# A helical minibinder against an actinomycete response regulator

The starting design is a 92-residue minibinder that lays its second and third helices against a response regulator transcription factor from Actinomycetes, possibly a single domain of that protein.

Target: MTADVQVWIVDDRPAFRRVAAAMISVSAGFTVAGEAASGEDAVELIRTRFGDETGLILMDINMPGIGGIEATRRIRDRHPELAVVLMSTYDTSDLPEEVSQCGAAGYVHKEALTPQLLTRLWRDLSPPTAPFRFRTPPL

Starting design: GESAEEVAARILDRRSAFLKKRYGSKRSPAFLRYASAIITGVEIYFEIRERGDDDDDSRSLLRMLRRFFREAFAGSPELRSFLDAIFERALR

Predicted starting complex, target first:
């Protein structure tokens, strides 16, 4: 058995982070490693707290400040081993072009996050540094 | 209507038998994580309901919670019916 995937939750809404953390905590093979409320905080958190473990970042697109797309670019630039999956409530047809160009490995609709989706997402990202390949199935 | 405490108690009461069967004793780490997740979800549900929040973010959280609870309790038709009624009212 491999060690648990360490998950970082980045979203400016405390209520969403609480739900996501609870969901991840019951997902076999996954552990919440940390949380951040902004893209800037996420970049700093990863710089200071990420070691050599297997990591997954769930990154909200729409946050004040630099936002999730720019945060993804910065994190992937320094940590190409970390998988970043972008999140939003947008329909896939409304996603900015930059979503597929920022180094993210995929995209999920926030409403689709469940333990089962998390497991399937991780399986489809093998290797976890793969180019943008995962999108949430239709709800 | 039911208060947050009443809803949480009903879910946890029905959940004890289900979760014990799935995860063992009430003191197992898996059982405790599920209990904590359920309590968190019920708390958020009532925070949204009490404030009357109807924005896109609040509605998205309610749909996320509904999907999570449906997956978590797929093996209990009674809990699913109860949860479906609660979320149908909130998302109306």
């Amino acid at each position: 058995m491999t060690a648990d995937v360490q998950v970082w939750i980045v979203d400016d809404r405390p209520a969403f982070r609480r739900v996501a953390a609870a969901m991840i905590s019951v997902s076999a093979g996954f552990t919440v490693a940390g949380e951040a409320a902004s893209g800037e905080d996420a970049v700093e958190l990863i710089r200071t707290r990420f070691g050599d473990e297997t990591g997954l970042i769930l990154m909200d697109i729409n946050m004040p400040g630099i936002g999730g797309i720019e945060a993804t670019r910065r994190i992937r630039d320094r940590h190409p081993e970390l998988a970043v999956v972008l999140m939003s409530t947008y329909d896939t047809s409304d996603l900015p072009e930059e979503v597929s160009q920022c180094g993210a490995a995929g995209y999920v609709h926030k409403e689709a996050l469940t333990p089962q989706l998390l497991t399937r997402l991780w399986r489809d990202l093998s290797p976890p540094t793969a180019p943008f390949r995962f999108r949430t199935p239709p709800l | 209507g039911e208060s947050a405490e009443e809803v949480a108690a009903r879910i946890l009461d029905r959940r004890s038998a289900f979760l014990k069967k799935r995860y063992g004793s009430k003191r197992s780490p898996a059982f405790l994580r599920y209990a904590s997740a359920i309590i968190t979800g019920v708390e958020i549900y009532f925070e949204i309901r009490e404030r009357g929040d109807d924005d896109d973010d609040s509605r998205s959280l309610l749909r996320m919670l509904r999907r999570f609870f449906r997956e978590a309790f797929a093996g209990s038709p009674e809990l699913r019916s109860f949860l479906d009624a609660i979320f149908e009212r909130a998302l109306r």

Helix 2 runs along the target's Arg18, Val19, Ala22, Ser25 and Val26. Helix 3 covers a hydrophobic patch formed by the target's Phe16, Val19, Met23 and Leu113, and makes polar contacts with Arg13, Glu111, Thr114 and Gln116. Every structure and outcome here is computed, not measured.

Each design is built from the best design so far and compared with it. Residues spelled out in full belong to the binder.

## The hydrophobic face and its polar rim

What happens if tyrosine 34 goes to phenylalanine, alanine 37 to leucine and leucine 65 to asparagine? The originals rest on the target's Val26, Ala22 and Val19, respectively. Predicted affinity decreases sharply, and no reliable complex emerges. Leucine may crowd Ala22, or asparagine may bury a polar group against Val19.

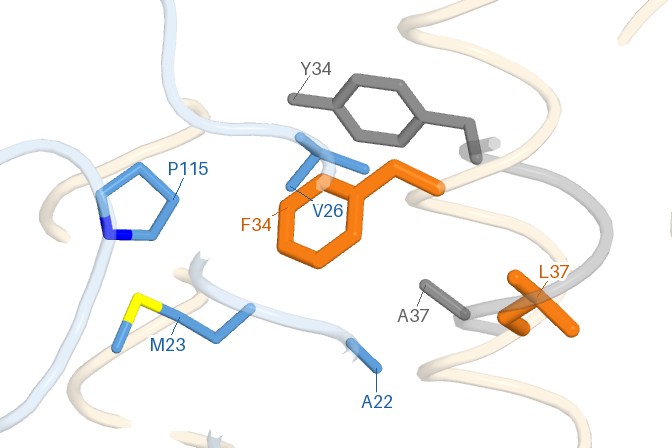
Alanine 37 to leucine and tyrosine 34 to phenylalanine, placed on the earlier pose near target Ala22 and Val26, with old side chains gray, new ones orange and target residues blue. In every panel, a dashed line is a polar contact in that particular model; the description keeps to bonds found in a majority of the models.

How about serine 60 to aspartate with glutamate 71 to leucine? The serine hydrogen-bonds to target Glu111, and the glutamate to Thr114 and the Gln116 backbone. Again predicted affinity decreases steeply. The aspartate puts negative charge beside Glu111, and the leucine touches Thr114 but cannot hydrogen-bond through its side chain. Both plausibly hurt.

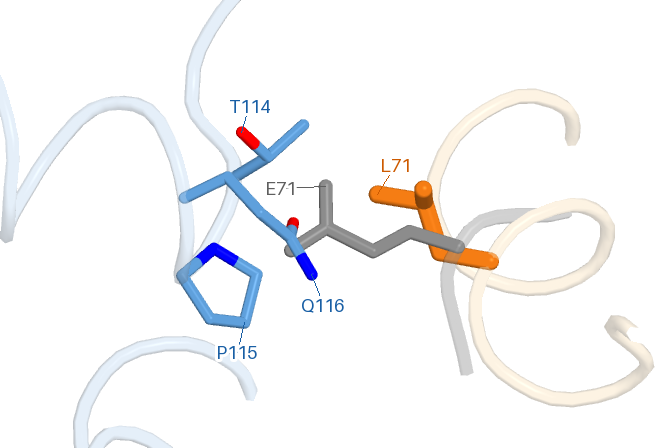
Glutamate 71 to leucine, with target Thr114, Pro115 and Gln116.

Suppose tyrosine 34, on target Val26, goes to glutamate, and glutamate 71, bonded to Thr114 and Gln116, goes to asparagine? Predicted affinity clearly decreases. Position 34 still meets Val26, but now offers a charge to a nonpolar surface, while the shorter asparagine only grazes its partners.

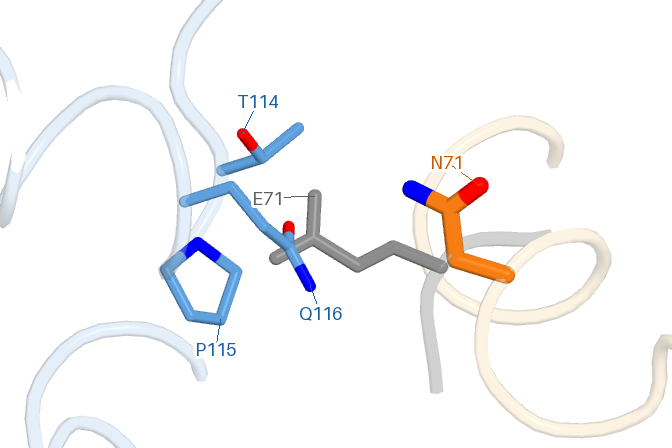
Glutamate 71 to asparagine, beside target Thr114 and Gln116.

What of glutamate 47 to glutamine and phenylalanine 68 to leucine? The first forms a salt bridge with target Arg18, and the second covers Met23, Val26 and Pro115. The result is a clear decrease in predicted affinity. Glutamine hardly reaches Arg18 and leucine lets go of Val26, so the cost may be shared.

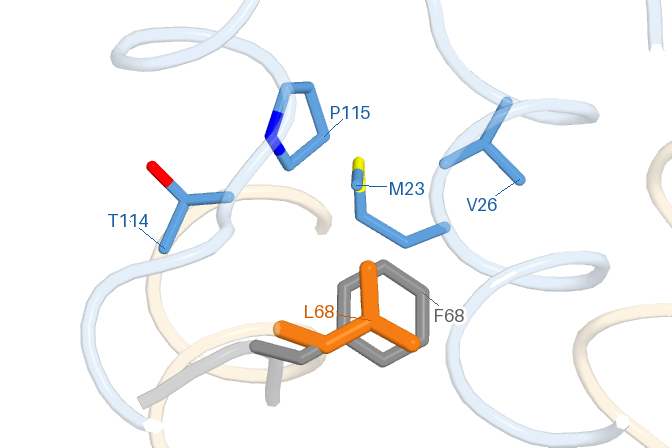
Phenylalanine 68 to leucine, among target Met23, Val26 and Pro115.

What follows from isoleucine 44 to tyrosine and methionine 64 to alanine? The isoleucine lies against target Arg18 and Val19, the methionine against Phe16, Val19 and Leu113. Predicted affinity decreases greatly, with no dependable pose. Tyrosine may overfill one site while alanine leaves the other hollow.

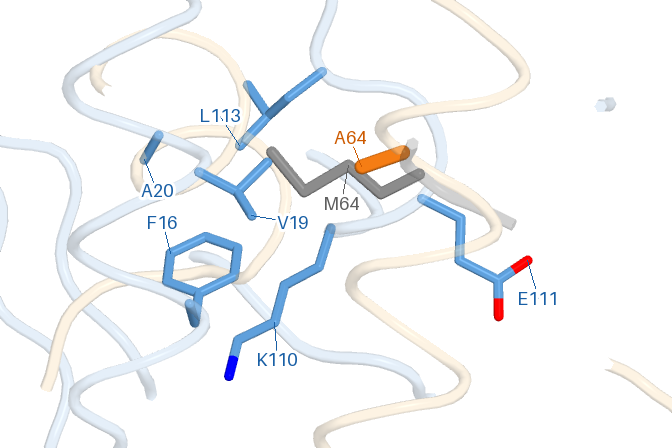
Methionine 64 to alanine, placed on the earlier pose near target Phe16, Val19 and Leu113.

And tyrosine 34 to tryptophan, where it meets target Val26, with isoleucine 44 to lysine, next to Arg18 and Val19? Predicted affinity decreases heavily, and the binder's placement becomes uncertain. Lysine would bring positive charge close to Arg18, and the larger ring may not fit.

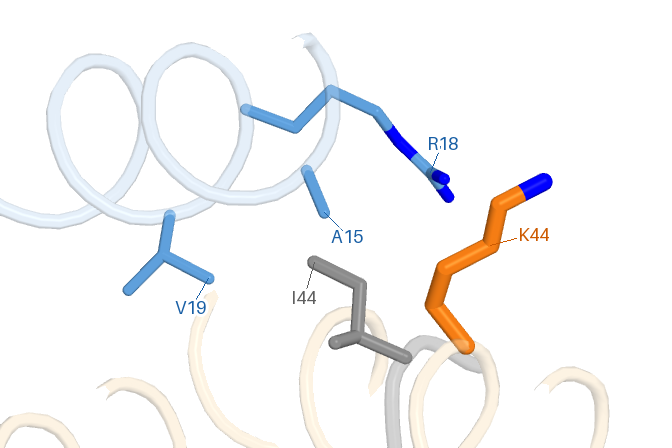
Isoleucine 44 to lysine, placed on the earlier pose near target Ala15, Arg18 and Val19.

How does alanine 37 to tryptophan fare alongside glutamate 71 to leucine? The alanine faces target Ala22, and the glutamate bonds to Thr114 and Gln116. There is a large decrease in predicted affinity and no trustworthy pose. Position 37 may lack room for a ring, though the leucine could also be responsible.

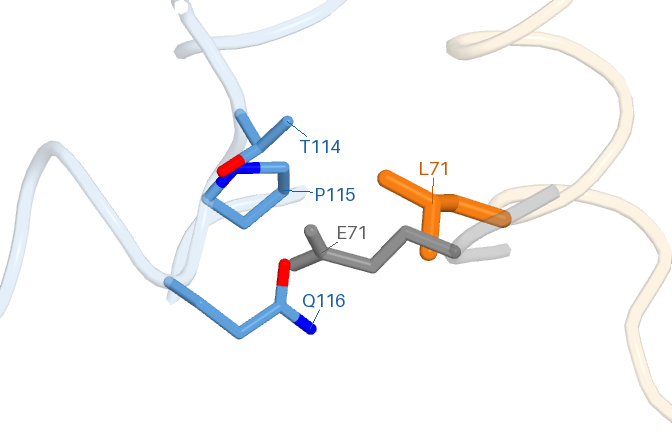
Glutamate 71 to leucine, shown with target Thr114, Pro115 and Gln116.

## The Glu111 region and the charged edges

What if serine 60 goes to histidine, methionine 64 to phenylalanine and arginine 67 to asparagine? The serine bonds to target Glu111, and the methionine covers Phe16, Val19 and Leu113. The arginine bonds to the Glu111 backbone and touches Ala112 and Thr114.

Predicted affinity increases, and this becomes the best design so far. Histidine keeps the hydrogen bond and adds Thr89, phenylalanine extends to Ala20, and asparagine retains only the backbone bond. Fuller packing is a likely reason, but no single substitution can claim the gain.

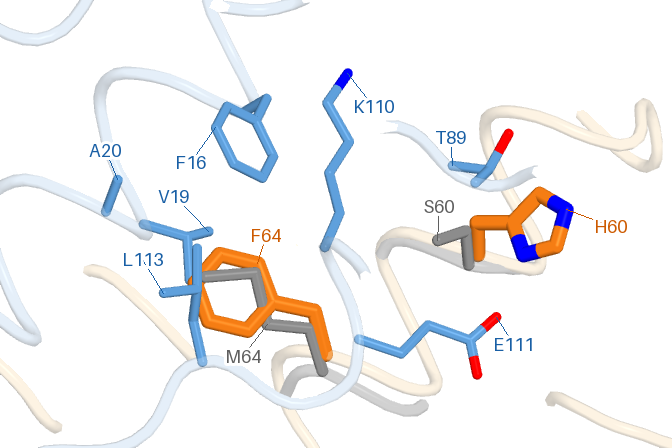
Methionine 64 to phenylalanine and serine 60 to histidine, with target Phe16, Val19, Ala20, Thr89 and Glu111.

On this new base, what do glutamate 47 to aspartate, aspartate 57 to asparagine and phenylalanine 68 to asparagine do? The acids pair with target Arg18 and Arg13, and the ring sits by Met23. Predicted affinity is about unchanged, so none is kept. Both salt bridges vanish, as does that of binder Glu43. In possible compensation, the asparagine at 68 bonds to the target's Leu113 backbone, and binder Tyr34 gains Ala22 and Met23.

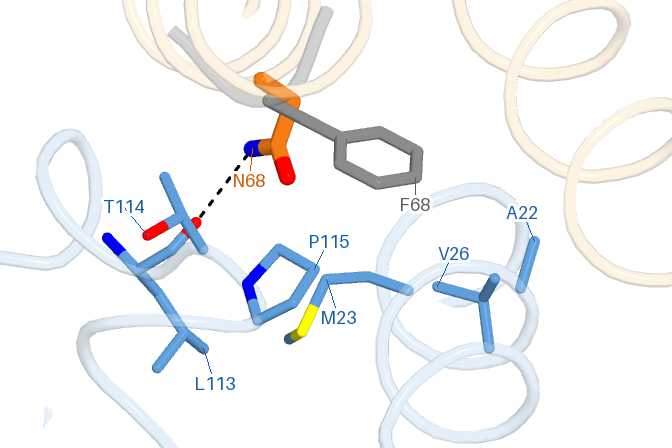
Phenylalanine 68 to asparagine, near target Met23, Leu113 and Thr114.

What about glutamate 43 to arginine, aspartate 57 to leucine and glutamate 71 to serine? These acids engage target Arg18, Arg13 and the Thr114–Gln116 stretch, respectively. Predicted affinity holds roughly steady, and the base stays. The new arginine scarcely meets Arg18, leucine leans on Arg13, and serine hydrogen-bonds to Gln116. The two lost salt bridges may be worth little because water competes for exposed charges.

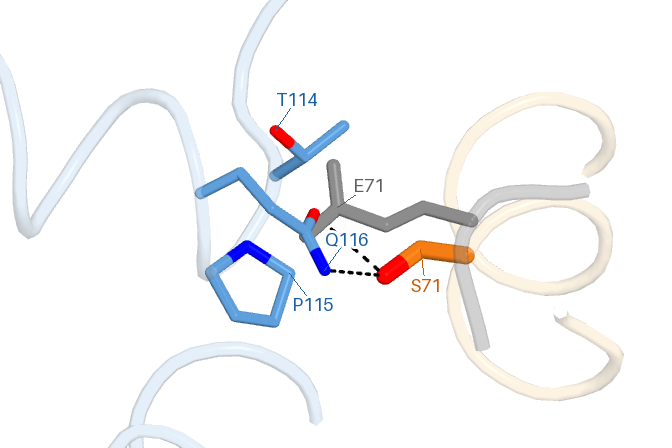
Glutamate 71 to serine, beside target Thr114 and Gln116.

Now take histidine 60, on target Thr89 and Glu111, to tyrosine, and glutamate 71, bonded to Thr114 and Gln116, to leucine: what results? Predicted affinity decreases sharply, without a convincing pose. Tyrosine may be too long here. Leucine at 71 has also accompanied a large decrease each time, although never as a lone substitution.

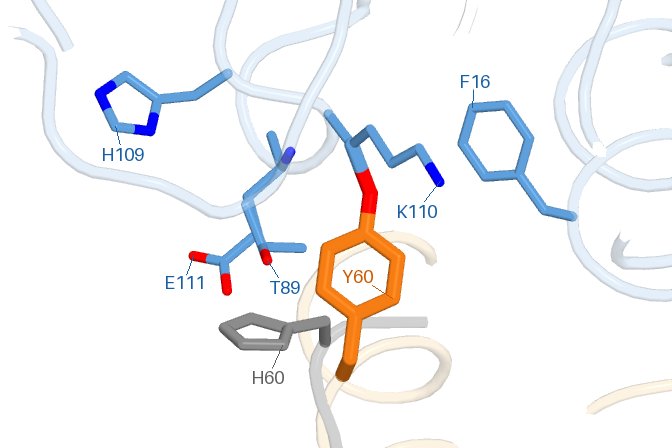
Histidine 60 to tyrosine, near target Thr89, Lys110 and Glu111.

## Helix 2 and the surrounding scaffold

What comes of phenylalanine 46 to leucine and phenylalanine 82 to methionine, when neither ring has lasting contact with the target? Predicted affinity increases, and both are carried forward. The new residues also stay clear of the target, so contacts do not explain the gain. The binder's own helices may pack more favorably.

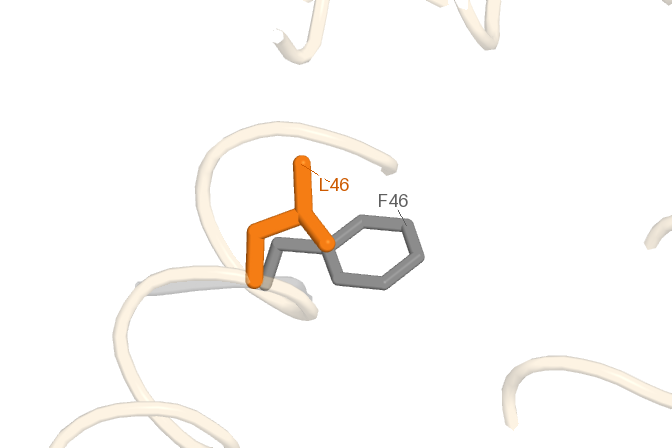
Phenylalanine 46 to leucine, with no target residue near enough to draw.

What if arginine 33 goes to tyrosine and tyrosine 34 to leucine? The arginine bonds to the backbone of target Ser25, and the original tyrosine rests on Val26. Predicted affinity decreases by a wide margin. The new ring at 33 lies on Ala21, Ala22 and Ser25, but leucine leaves Val26 and only brushes Ala22. Binder Glu47 also loses Arg18, suggesting that helix 2 shifts.

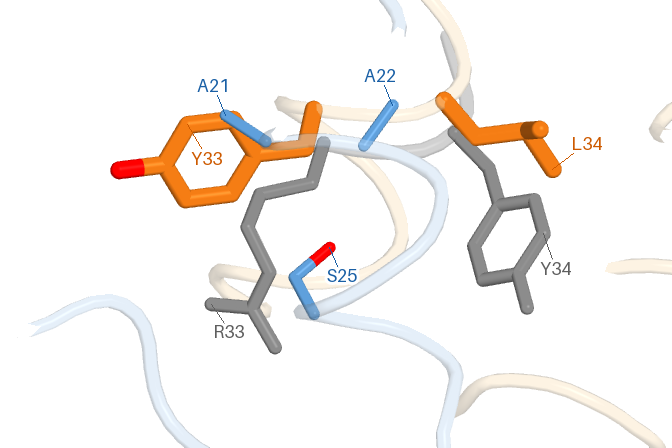
Arginine 33 to tyrosine and tyrosine 34 to leucine, with the old binder laid onto the new pose by target Ala21, Ala22 and Ser25.

How do arginine 14 to alanine and isoleucine 44 to valine compare? The arginine makes no steady target contact, while the isoleucine touches Ala15, Arg18 and Val19. Predicted affinity increases, making this the best design so far. Valine keeps Arg18 and Val19, the alanine remains off the interface, and binder Phe64 gains Glu111. Several other contacts fade, so the cause is unclear. A smaller side chain at 44 may let the helices settle differently.

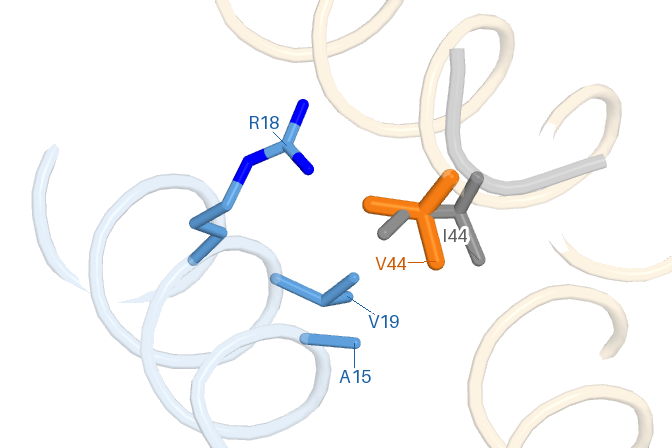
Isoleucine 44 to valine, against target Ala15, Arg18 and Val19.

## Along helix 3

What happens with leucine 61 to methionine and arginine 63 to isoleucine? The leucine covers target Ala15 and Phe16, and the arginine forms a salt bridge with Glu111. Predicted affinity barely moves, and neither is adopted. Methionine covers the same pair, and isoleucine still touches Glu111, so that charge pairing seems dispensable.

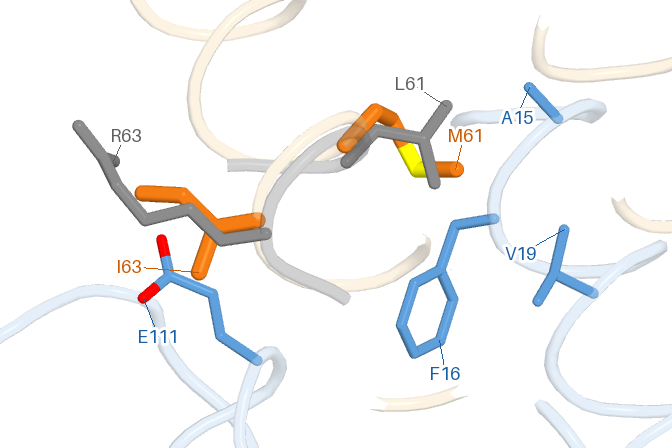
Leucine 61 to methionine and arginine 63 to isoleucine, with target Ala15, Phe16 and Glu111.

What about lysine 21 to arginine, leucine 61 to valine and leucine 65 to isoleucine? The lysine is off the interface, leucine 61 meets target Ala15 and Phe16, and leucine 65 meets Val19. Predicted affinity is much the same, and the base is retained. Arginine makes no lasting contact and the other two keep their partners, suggesting that nonpolar character matters more than exact shape.

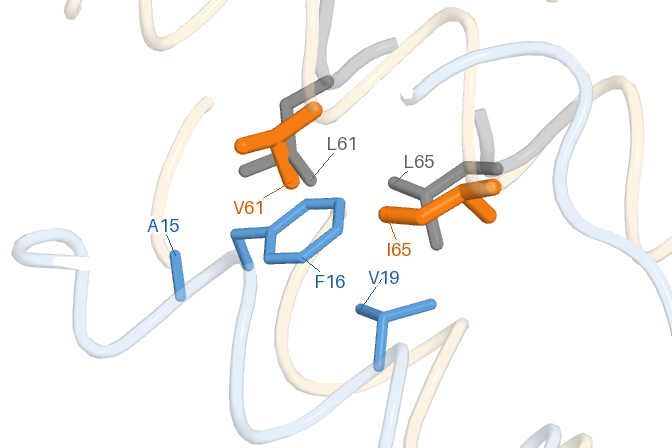
Leucine 61 to valine and leucine 65 to isoleucine, by target Ala15, Phe16 and Val19.

Where does arginine 33 to tyrosine lead when paired with phenylalanine 64 to leucine? The arginine now only skims target Ser25 and Val26, while the ring spans Phe16, Val19, Ala20, Glu111 and Leu113. Predicted affinity stays level, and neither is kept. Tyrosine skims the same residues, and leucine loses only Ala20. This tolerance at 33 points to position 34 as the likelier cause of the earlier decrease, though the base differs.

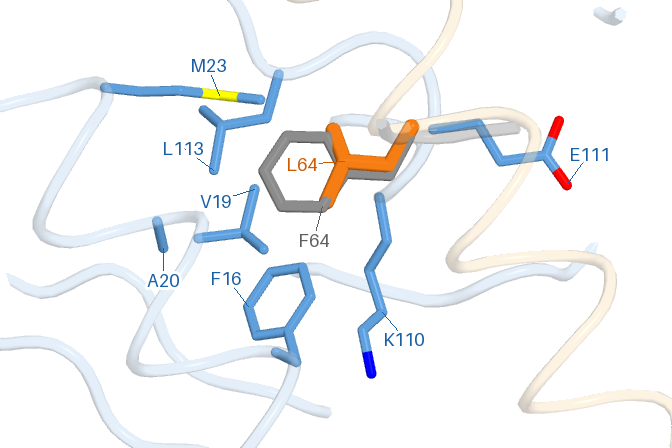
Phenylalanine 64 to leucine, among target Phe16, Val19, Ala20 and Leu113.

What is the effect of aspartate 57 to glutamate and glutamate 88 to aspartate? The first pairs with target Arg13, and the second has no steady partner on the target. Predicted affinity is essentially unchanged, so both are set aside. Position 57 still touches Arg13 without the salt bridge, and 88 stays clear. Binder Glu71 loses its hydrogen bonds while Phe68 gains Val19 and Ala22, perhaps an even trade.

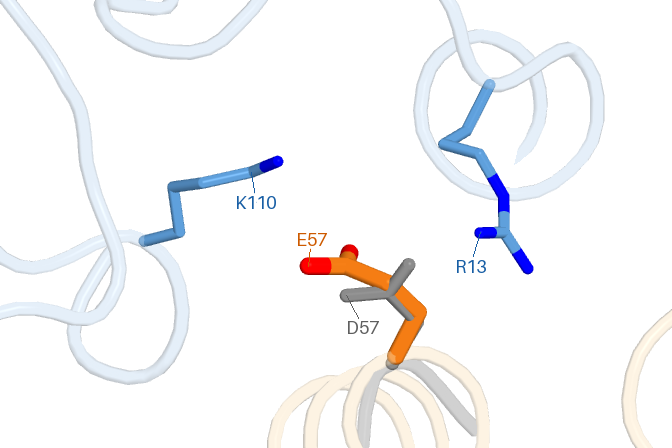
Aspartate 57 to glutamate, near target Arg13 and Lys110.

## The whole interface

The best design overall carries alanine 14, valine 44, leucine 46, histidine 60, phenylalanine 64, asparagine 67 and methionine 82. Its predicted affinity is far above that of the start, and its interface is modelled with confidence.

Final design: GESAEEVAARILDARSAFLKKRYGSKRSPAFLRYASAIITGVEVYLEIRERGDDDDDSRHLLRFLRNFFREAFAGSPELRSMLDAIFERALR

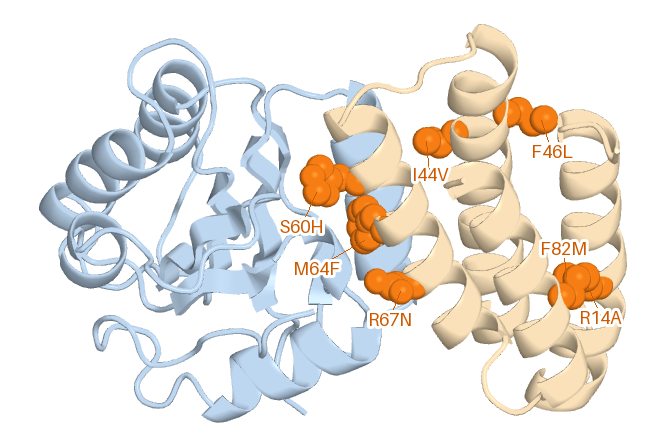
The final complex, with the target pale blue, the binder pale orange and substituted side chains as orange spheres.

Because substitutions came in groups, the lessons for single positions are inferences. The predictions favor a well-covered hydrophobic center: phenylalanine or leucine at binder position 64 over target Phe16, Val19 and Leu113, flanked by nonpolar side chains at 61 and 65. On helix 2 they favor tyrosine at 34 against Val26, a small residue at 37 opposite Ala22, and compact valine at 44.

At the rim, they favor hydrogen-bonding side chains: histidine at 60 for Glu111, asparagine at 67 for its backbone, and glutamate or serine at 71 for Gln116. Individual salt bridges appear more negotiable. The choices to avoid, on these predictions, are bulk at 37, tyrosine or lysine at 44, aspartate or tyrosine at 60, alanine at 64, asparagine at 65, leucine at 71, and giving up the tyrosine at 34.